Designing a minibinder against ribosomal protein L27

The target was 60S ribosomal protein L27 from Magnoliopsida.

Target sequence: MKFLKPNKAVIVLQGRHAGRKAVIVRSYDEGTRDRPYGHCLVAGISKYPKKVIRKDSEKKTAKKSRVKAFVKLVNYNHIMPTRYTLDVDFKDVVSGSSSSNAATELFQSRDNKVTASKQIKARFEERFKTGKNRWFFSKLRF

Starting binder sequence: DYIERKFQLYFRVYKAIYPNEEPDLEEVFEELYPIMRSLSDDREKLKEAFERAVEKVMDELNQ

The two are predicted to dock like this:
């Protein structure tokens, strides 16, 4: 779908992460066997990093750069696409590149979800430290 | 009523994402239409609900 492609930034509209910024990792426009409707895997931020200044020590910068991340399958009806993109590679987070059940395997076990969230967190923190994508790393104000 | 309220939510979020931009309402509707088709396959019904939703949100923002 034109506006719901990998690397597109979206706003989650429903659930405990409502209002949070996320990025599409993989889209399932035709659905999957378990979810026969348009949906996508998103990686998002539940706790945003703090502002980092040039004077901050390396230790202080690392502390301020911490994020809390989430990974979730969401119905297209529960996200708002944006024009923003975030070109962070999450391929290693999702096992099985083209399998219809790859996202299902991710969510079958708490250990898999925890591992994926840690990997997503690390990649968001690395990206934040570059200073790129500043819009994504700040809370949306309503 | 449900469709219109959903368009209201989408448009409020749109304004929060782009607070300093004038929306291109036709473009916004075209972005949302593929998503909203799951609620109704009547395009004219969706467009009318969208127009009412935009009017309501803009009235609230201009008070």
């Amino acid at each position: 779908m034109k506006f719901l492609k990998p690397n597109k930034a979206v706003i989650v509209l429903q659930g405990r992460h409502a209002g949070r910024k996320a990025v599409i990792v993989r889209s399932y426009d035709e659905g999957t066997r378990d979810r026969p409707y348009g949906h996508c895997l998103v990686a998002g931020i539940s706790k945003y990093p703090k502002k980092v200044i040039r004077k901050d020590s390396e230790k202080k910068t690392a502390k301020k750069s911490r994020v809390k991340a989430f990974v979730k399958l969401v119905n297209y009806n529960h996200i708002m696409p944006t024009r923003y993109t975030l070109d962070v590679d999450f391929k290693d987070v999702v096992s099985g590149s083209s399998s219809s059940n790859a996202a299902t395997e991710l969510f079958q076990s708490r250990d898999n979800k925890v591992t994926a969230s840690k990997q997503i967190k690390a990649r968001f923190e690395e990206r934040f430290k570059t200073g790129k994508n500043r819009w994504f790393f700040s809370k949306l104000r309503f | 009523d449900y469709i219109e309220r959903k368009f209201q939510l989408y448009f409020r979020v749109y304004k929060a994402i782009y607070p300093n931009e004038e929306p291109d309402l036709e473009e916004v509707f075209e972005e949302l239409y593929p998503i909203m088709r799951s609620l109704s396959d009547d395009r004219e019904k969706l467009k009318e609900a969208f127009e009412r939703a935009v009017e309501k949100v803009m009235d609230e923002l201009n008070q």

All structures and binding outcomes described here were predicted computationally, not measured.

The first design combined Tyr10→Lys and Ile35→Val in the binder, and the modelled interaction got stronger. Lys10, on helix 1, kept the tyrosine's contacts with target Leu13, Met80 and the Asn77 backbone, and added a hydrogen bond to the Ile79 backbone. Lysine plausibly suited this spot by offering a greasy stem and an amine for backbone carbonyls. On helix 2, Val35 stayed against target Pro81 and traded Asn77 for Leu4, Tyr76 and Ile79. The pair shared the credit and became the baseline.

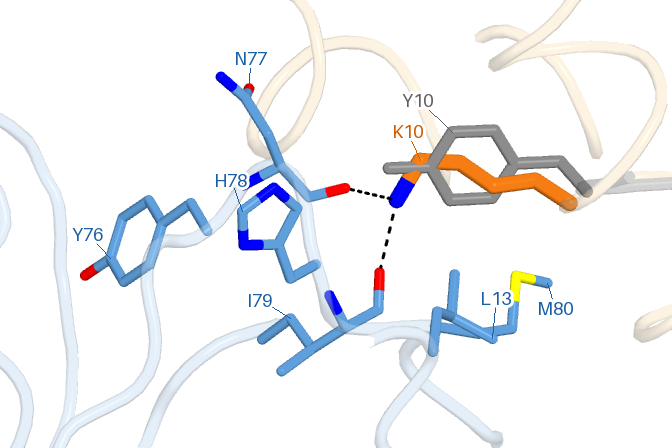
Tyr10→Lys near target Leu13, Asn77, Ile79 and Met80, with the old side chain gray, the new one orange and target residues blue. Each close-up shows one of several predicted models, with close polar atoms joined by dashes; the text goes by what most predictions agree on, which may be fewer bonds.

Ile17→His with Glu21→Gln made the predicted interaction far weaker. Binder Ile17 had nestled among target Ile11, Thr82, Tyr84, Trp135 and Leu140, while Glu21, in the loop, had formed a salt bridge with target Arg83. The variant could not be placed reliably, so blaming lost hydrophobic packing or lost charge was only an inference.

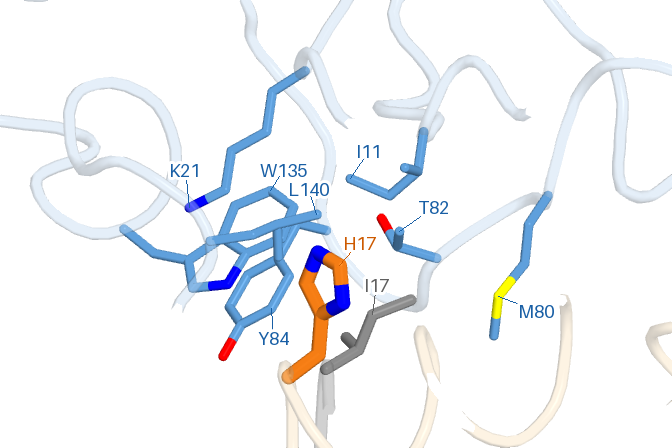
Ile17→His among target Ile11, Tyr84, Trp135 and Leu140.

With Lys10→Arg, Val35→Pro and Asn62→Leu, the modelled interaction weakened. Arg10 lacked the hydrogen bond to the target's Ile79 backbone. Pro35 touched only target Tyr76, and proline may also have strained helix 2. Position 62, on helix 3, had no consistent target contact either way.

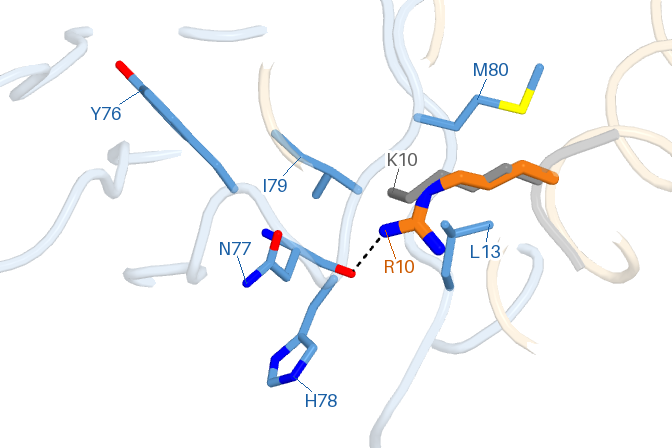
Lys10→Arg beside target Asn77, Ile79 and Met80.

Next came Glu4→Gln, Val13→Thr and Glu31→Ile, which strengthened the predicted interaction. Binder position 4 made no lasting contact, and Thr13, close to valine in shape, met the same target Ile11, Leu13, Met80 and Phe142. Ile31 kept target Phe3 and added Pro81. Replacing a charge beside those nonpolar rings seemed a likely explanation, though it was not isolated. All three swaps entered the baseline.

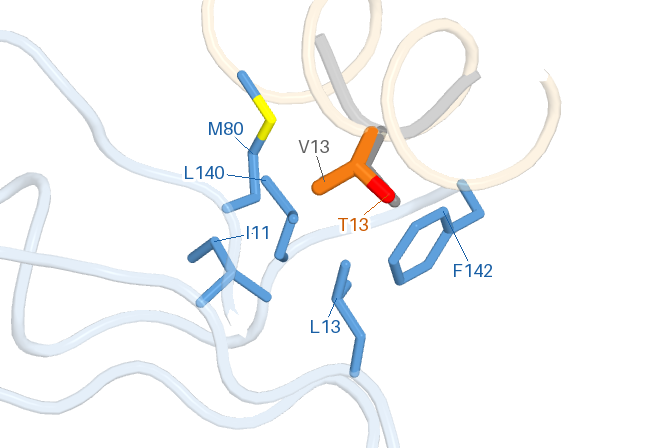
Val13→Thr near target Ile11, Leu13, Met80 and Phe142.

Ser38→Gln, on its own, gave a stronger modelled interaction. The helix 2 serine had hydrogen bonded to target Asn77. Glutamine kept that bond and also reached target Asn75 and the Gly38 backbone, presumably because it is longer and its amide both donates and accepts. Binder Lys10 also gained a bond to the target's Tyr76 backbone. This design became the baseline.

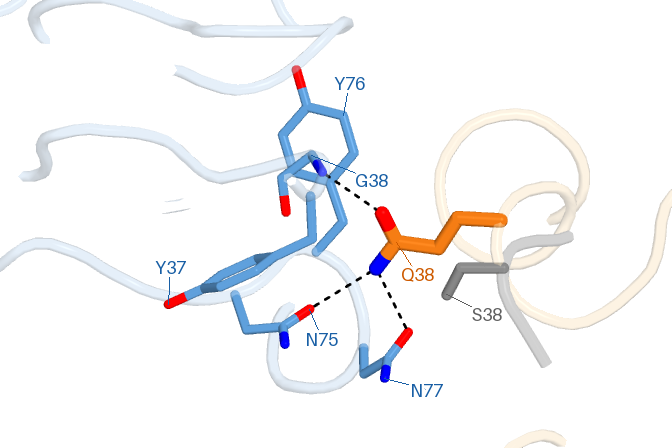
Ser38→Gln beside target Gly38, Asn75 and Asn77.

Pairing Thr13→Leu with Val35→Ser weakened the computed interaction. The binder's new leucine retained target Met80 and Phe142 but lost target Ile11 and Leu13. Ser35 held only target Pro81, suggesting that a small polar group covered this nonpolar patch less well than valine.

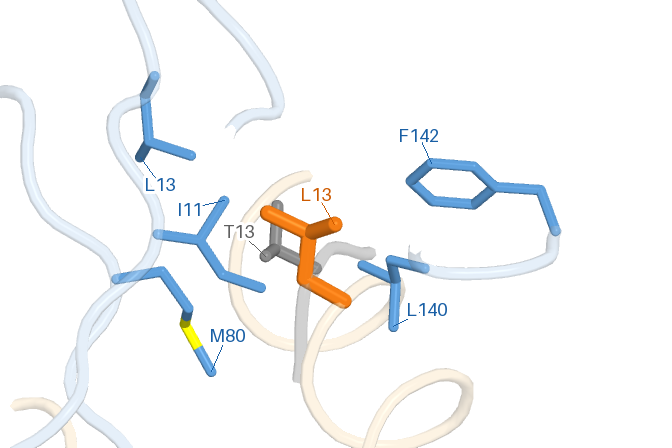
Binder Thr13→Leu among target Ile11, Leu13, Met80 and Phe142.

Thr13→Leu was then tried alone, and the predicted interaction became far weaker. The leucine touched only target Met80, and nearby binder residues Lys6, Leu9 and Lys10 each lost contact with a partner. The larger side chain probably kept helix 1 from seating. The contacts did not explain why the drop had been smaller with Ser35 present.

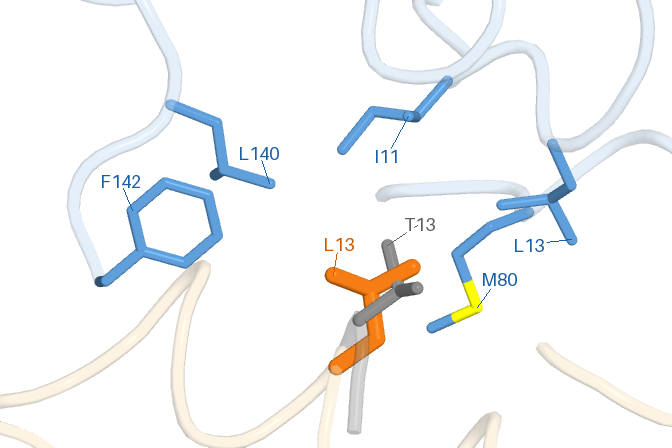
Thr13→Leu shown with target Ile11, Met80, Leu140 and Phe142.

A design carrying Ala16→Met, Glu21→Gln and Leu39→Ser had a much weaker modelled interaction. Met16 reached only what alanine had, target Leu140 and Phe142. Neutral Gln21 could not form the salt bridge and merely grazed target Arg83, while Ser39 scarcely reached target Asn77, where leucine had rested. Binder Thr13 and Ile17 also lost some packing, leaving several possible causes.

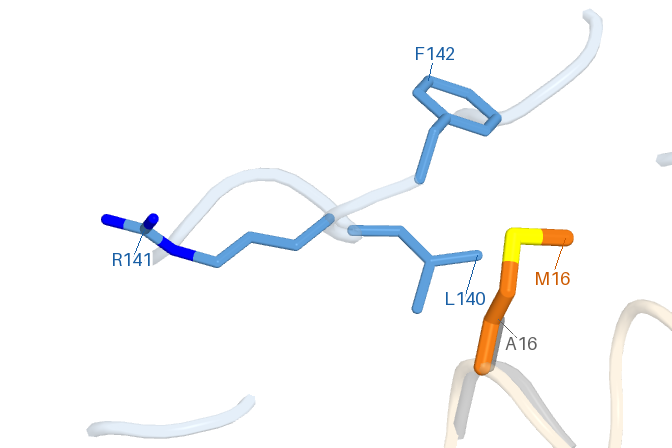
Ala16→Met beside target Leu140, Arg141 and Phe142.

After Tyr18→His and Glu27→Ser, the predicted interaction weakened sharply. The binder's loop tyrosine had lain against target Arg83 and Tyr84 and hydrogen bonded to the Arg83 backbone, while Glu27, on helix 2, had paired with that arginine's charge. Neither replacement held a stable contact, and binder Ile17 lost target Thr82 and Tyr84, as though this edge of the interface had lifted.

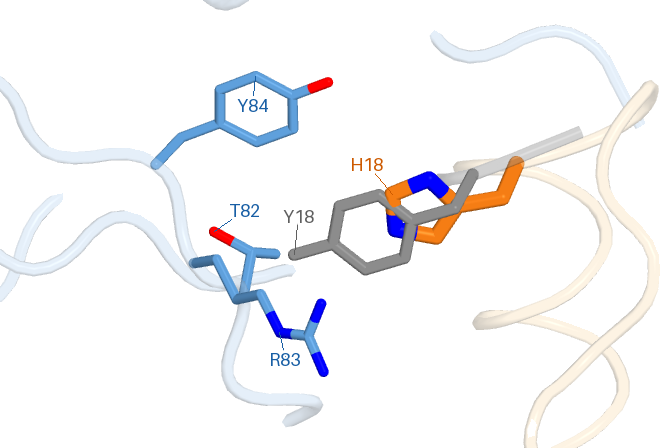
Tyr18→His near target Thr82, Arg83 and Tyr84.

Ala16→Leu, Tyr18→Asn and Ile31→Met together left the modelled interaction weaker. Met31 preserved the contacts with target Phe3 and Pro81, so suspicion fell on the other swaps. Leu16 lost target Leu140, and Asn18 hydrogen bonded to target Arg83 without replacing the ring's packing. Between them, binder Ile17 slipped off target Ile11 and Thr82.

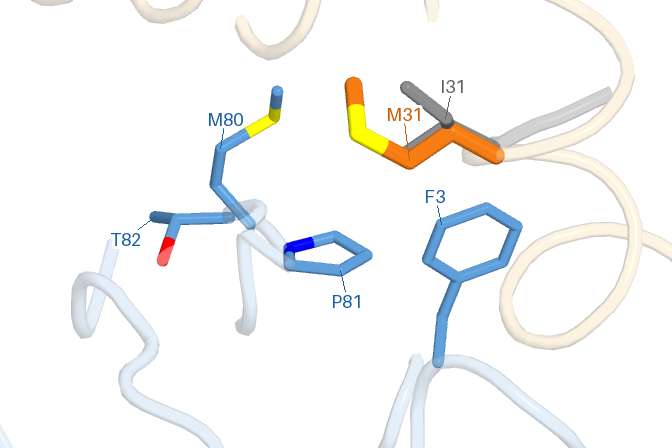
Ile31→Met beside target Phe3 and Pro81.

The single swap Arg37→Trp weakened the predicted interaction. The arginine had only brushed target Met1, and tryptophan found no regular partner. Next door, however, binder Gln38 lost its hydrogen bonds to target Asn75 and Asn77, so the cost of the bulky ring appeared to be indirect.

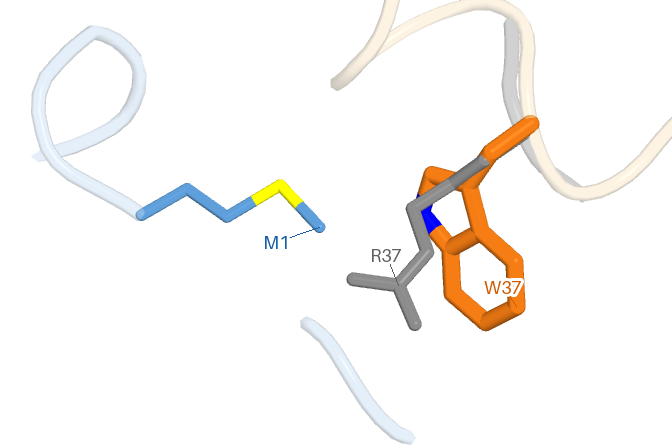
Arg37→Trp with target Met1.

Leu32→Gly made the computed interaction far weaker. The helix 2 leucine had leaned on target Met80, and glycine had no side chain to offer. Although binder Ile31 picked up Met80, Lys10 lost its bonds to the target backbone at Tyr76, Asn77 and Ile79. A cavity or a floppier helix could have spread the damage.

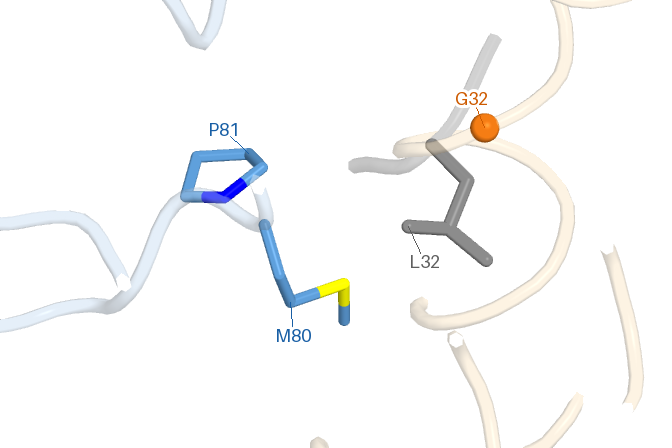
Leu32→Gly beside target Met80 and Pro81.

When Thr13→Asn, Val35→Glu and Leu39→Tyr were combined, the modelled interaction was much weaker. No trustworthy placement emerged. Judging from the baseline, the swaps would have put an amide into the hydrophobic patch around target Ile11, a charge against target Leu4 and Pro81, and a large ring by target Asn77. Any of these might have hurt.

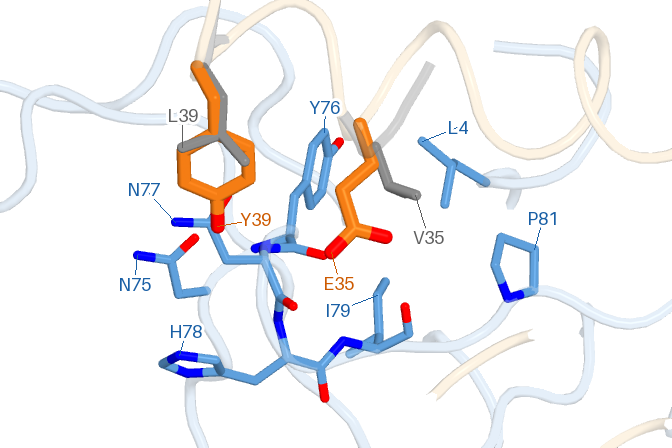
Val35→Glu and Leu39→Tyr overlaid on the baseline pose, near target Leu4, Tyr76, Asn77 and Pro81.

Tyr2→Glu, Lys10→Arg and Leu32→Phe greatly weakened the predicted interaction. Glu2 gave up a marginal approach to target Asn77 and His78, Arg10 missed the target's Tyr76 backbone, and Phe32 still met target Met80. Binder Lys6 lost its bond to target Gln14, and Gln38 its bonds to target Gly38 and Asn75, perhaps because the added bulk shifted the helices.

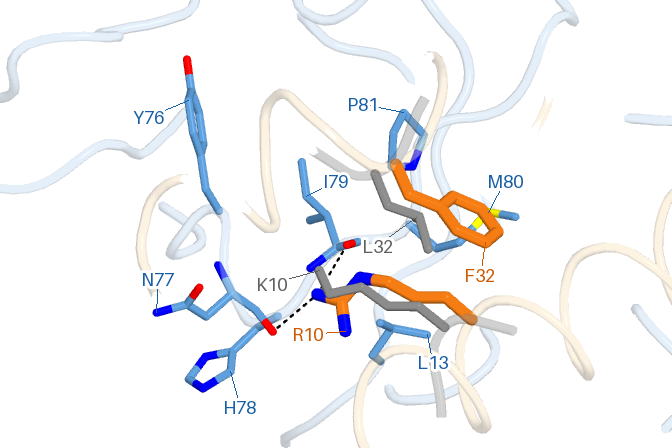
Lys10→Arg and Leu32→Phe around target Tyr76, Asn77, Ile79 and Met80.

With Ile17→Gln and Glu21→Gln, the modelled interaction got far weaker. Gln17 kept most of isoleucine's neighbours, losing target Tyr84, but touching a greasy pocket probably did not repay the cost of burying an amide. Gln21 again lacked the salt bridge to target Arg83, so the two effects could not be separated.

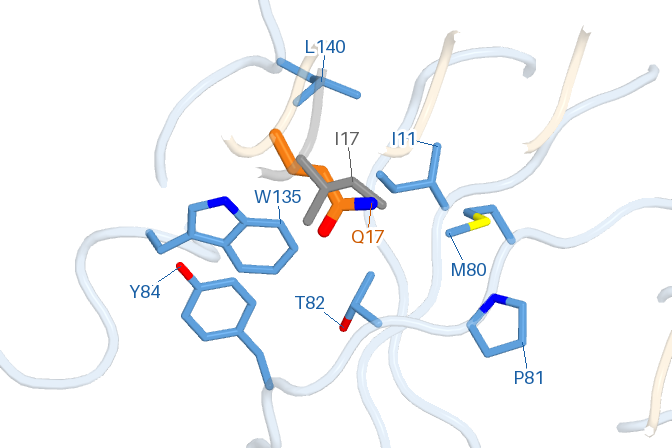
Ile17→Gln among target Ile11, Thr82, Tyr84, Trp135 and Leu140.

Lys10→Arg plus Ile31→Glu produced a weaker computed interaction. This time arginine kept all of lysine's contacts. Glu31 left target Phe3 and Pro81 for a salt bridge with target Arg83, while binder Glu27 lost its own. The design seemed to have surrendered nonpolar packing just to exchange one acidic partner for another.

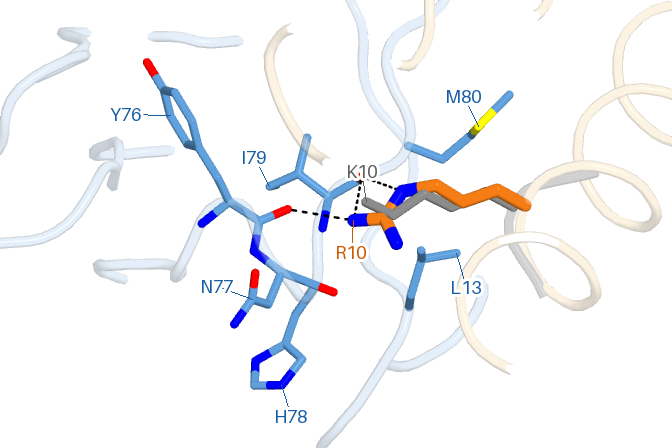
Lys10→Arg near target Leu13, Tyr76, Asn77 and Ile79.

Swapping Tyr18→Lys and Leu32→Met weakened the predicted interaction by a wide margin. The binder had no dependable position from which to read contacts. Lysine would have removed the ring and brought a positive charge near target Arg83, a plausible penalty, though altered packing on target Met80 could also have contributed.

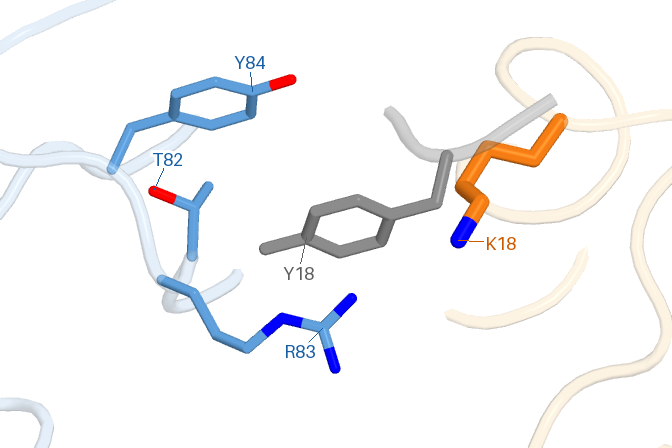
Tyr18→Lys overlaid on the baseline pose, beside target Thr82, Arg83 and Tyr84.

Lys10→Arg with Val35→Ala left the modelled interaction far weaker. Arg10 kept target Leu13 and the Asn77 backbone but lost Met80, Tyr76 and Ile79. Ala35 touched target Asn77 instead of Leu4, Tyr76 and Pro81, and was probably too small to fill valine's place. Farther away, binder Ile17, Glu27 and Ile31 also lost contacts.

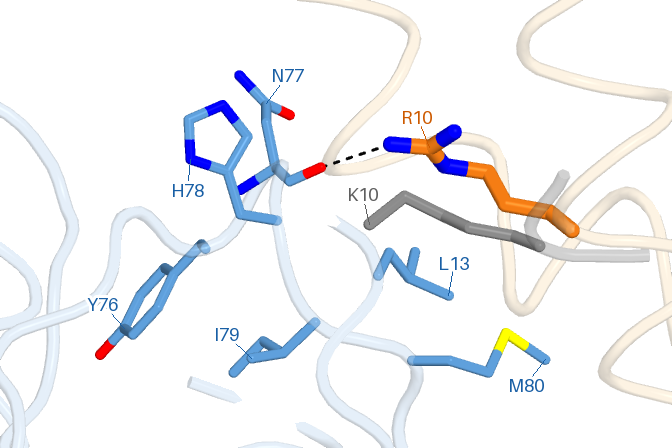
Lys10→Arg with target Leu13, Asn77 and Met80.

The best design overall was the baseline established by Ser38→Gln, which also carried Glu4→Gln, Tyr10→Lys, Val13→Thr, Glu31→Ile and Ile35→Val. Its modelled interaction was far stronger than the starting binder's, and its interface was predicted with confidence.

Final binder sequence: DYIQRKFQLKFRTYKAIYPNEEPDLEEVFEILYPVMRQLSDDREKLKEAFERAVEKVMDELNQ

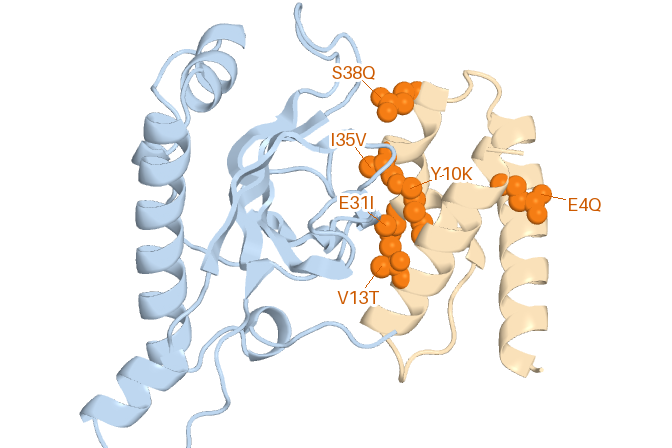
The whole final complex, with the target pale blue, the binder pale orange and side chains that differ from the start as orange spheres.

The predictions favored a binder with snug nonpolar packing around target Met80 and Pro81, flanked by polar anchors. On helix 1, that meant lysine at 10 to bond the target backbone, a compact branched residue such as threonine or valine at 13, alanine at 16, and isoleucine at 17 for the pocket by target Trp135. Target Arg83 was best served by binder Tyr18 and glutamates at 21 and 27. On helix 2, they favored isoleucine at 31, leucine at 32 and 39, valine at 35, and glutamine at 38 to reach the target's asparagines.

The clearest things to avoid, from single swaps, were leucine at binder position 13, glycine at 32 and tryptophan at 37. The predictions also disfavored designs with arginine at 10, larger residues at 16, polar residues at 17, replacements for Tyr18, loss of the acids facing target Arg83, a charge at 31, or proline, alanine or a polar residue at 35. Those lessons were less certain, because each of those swaps came with others.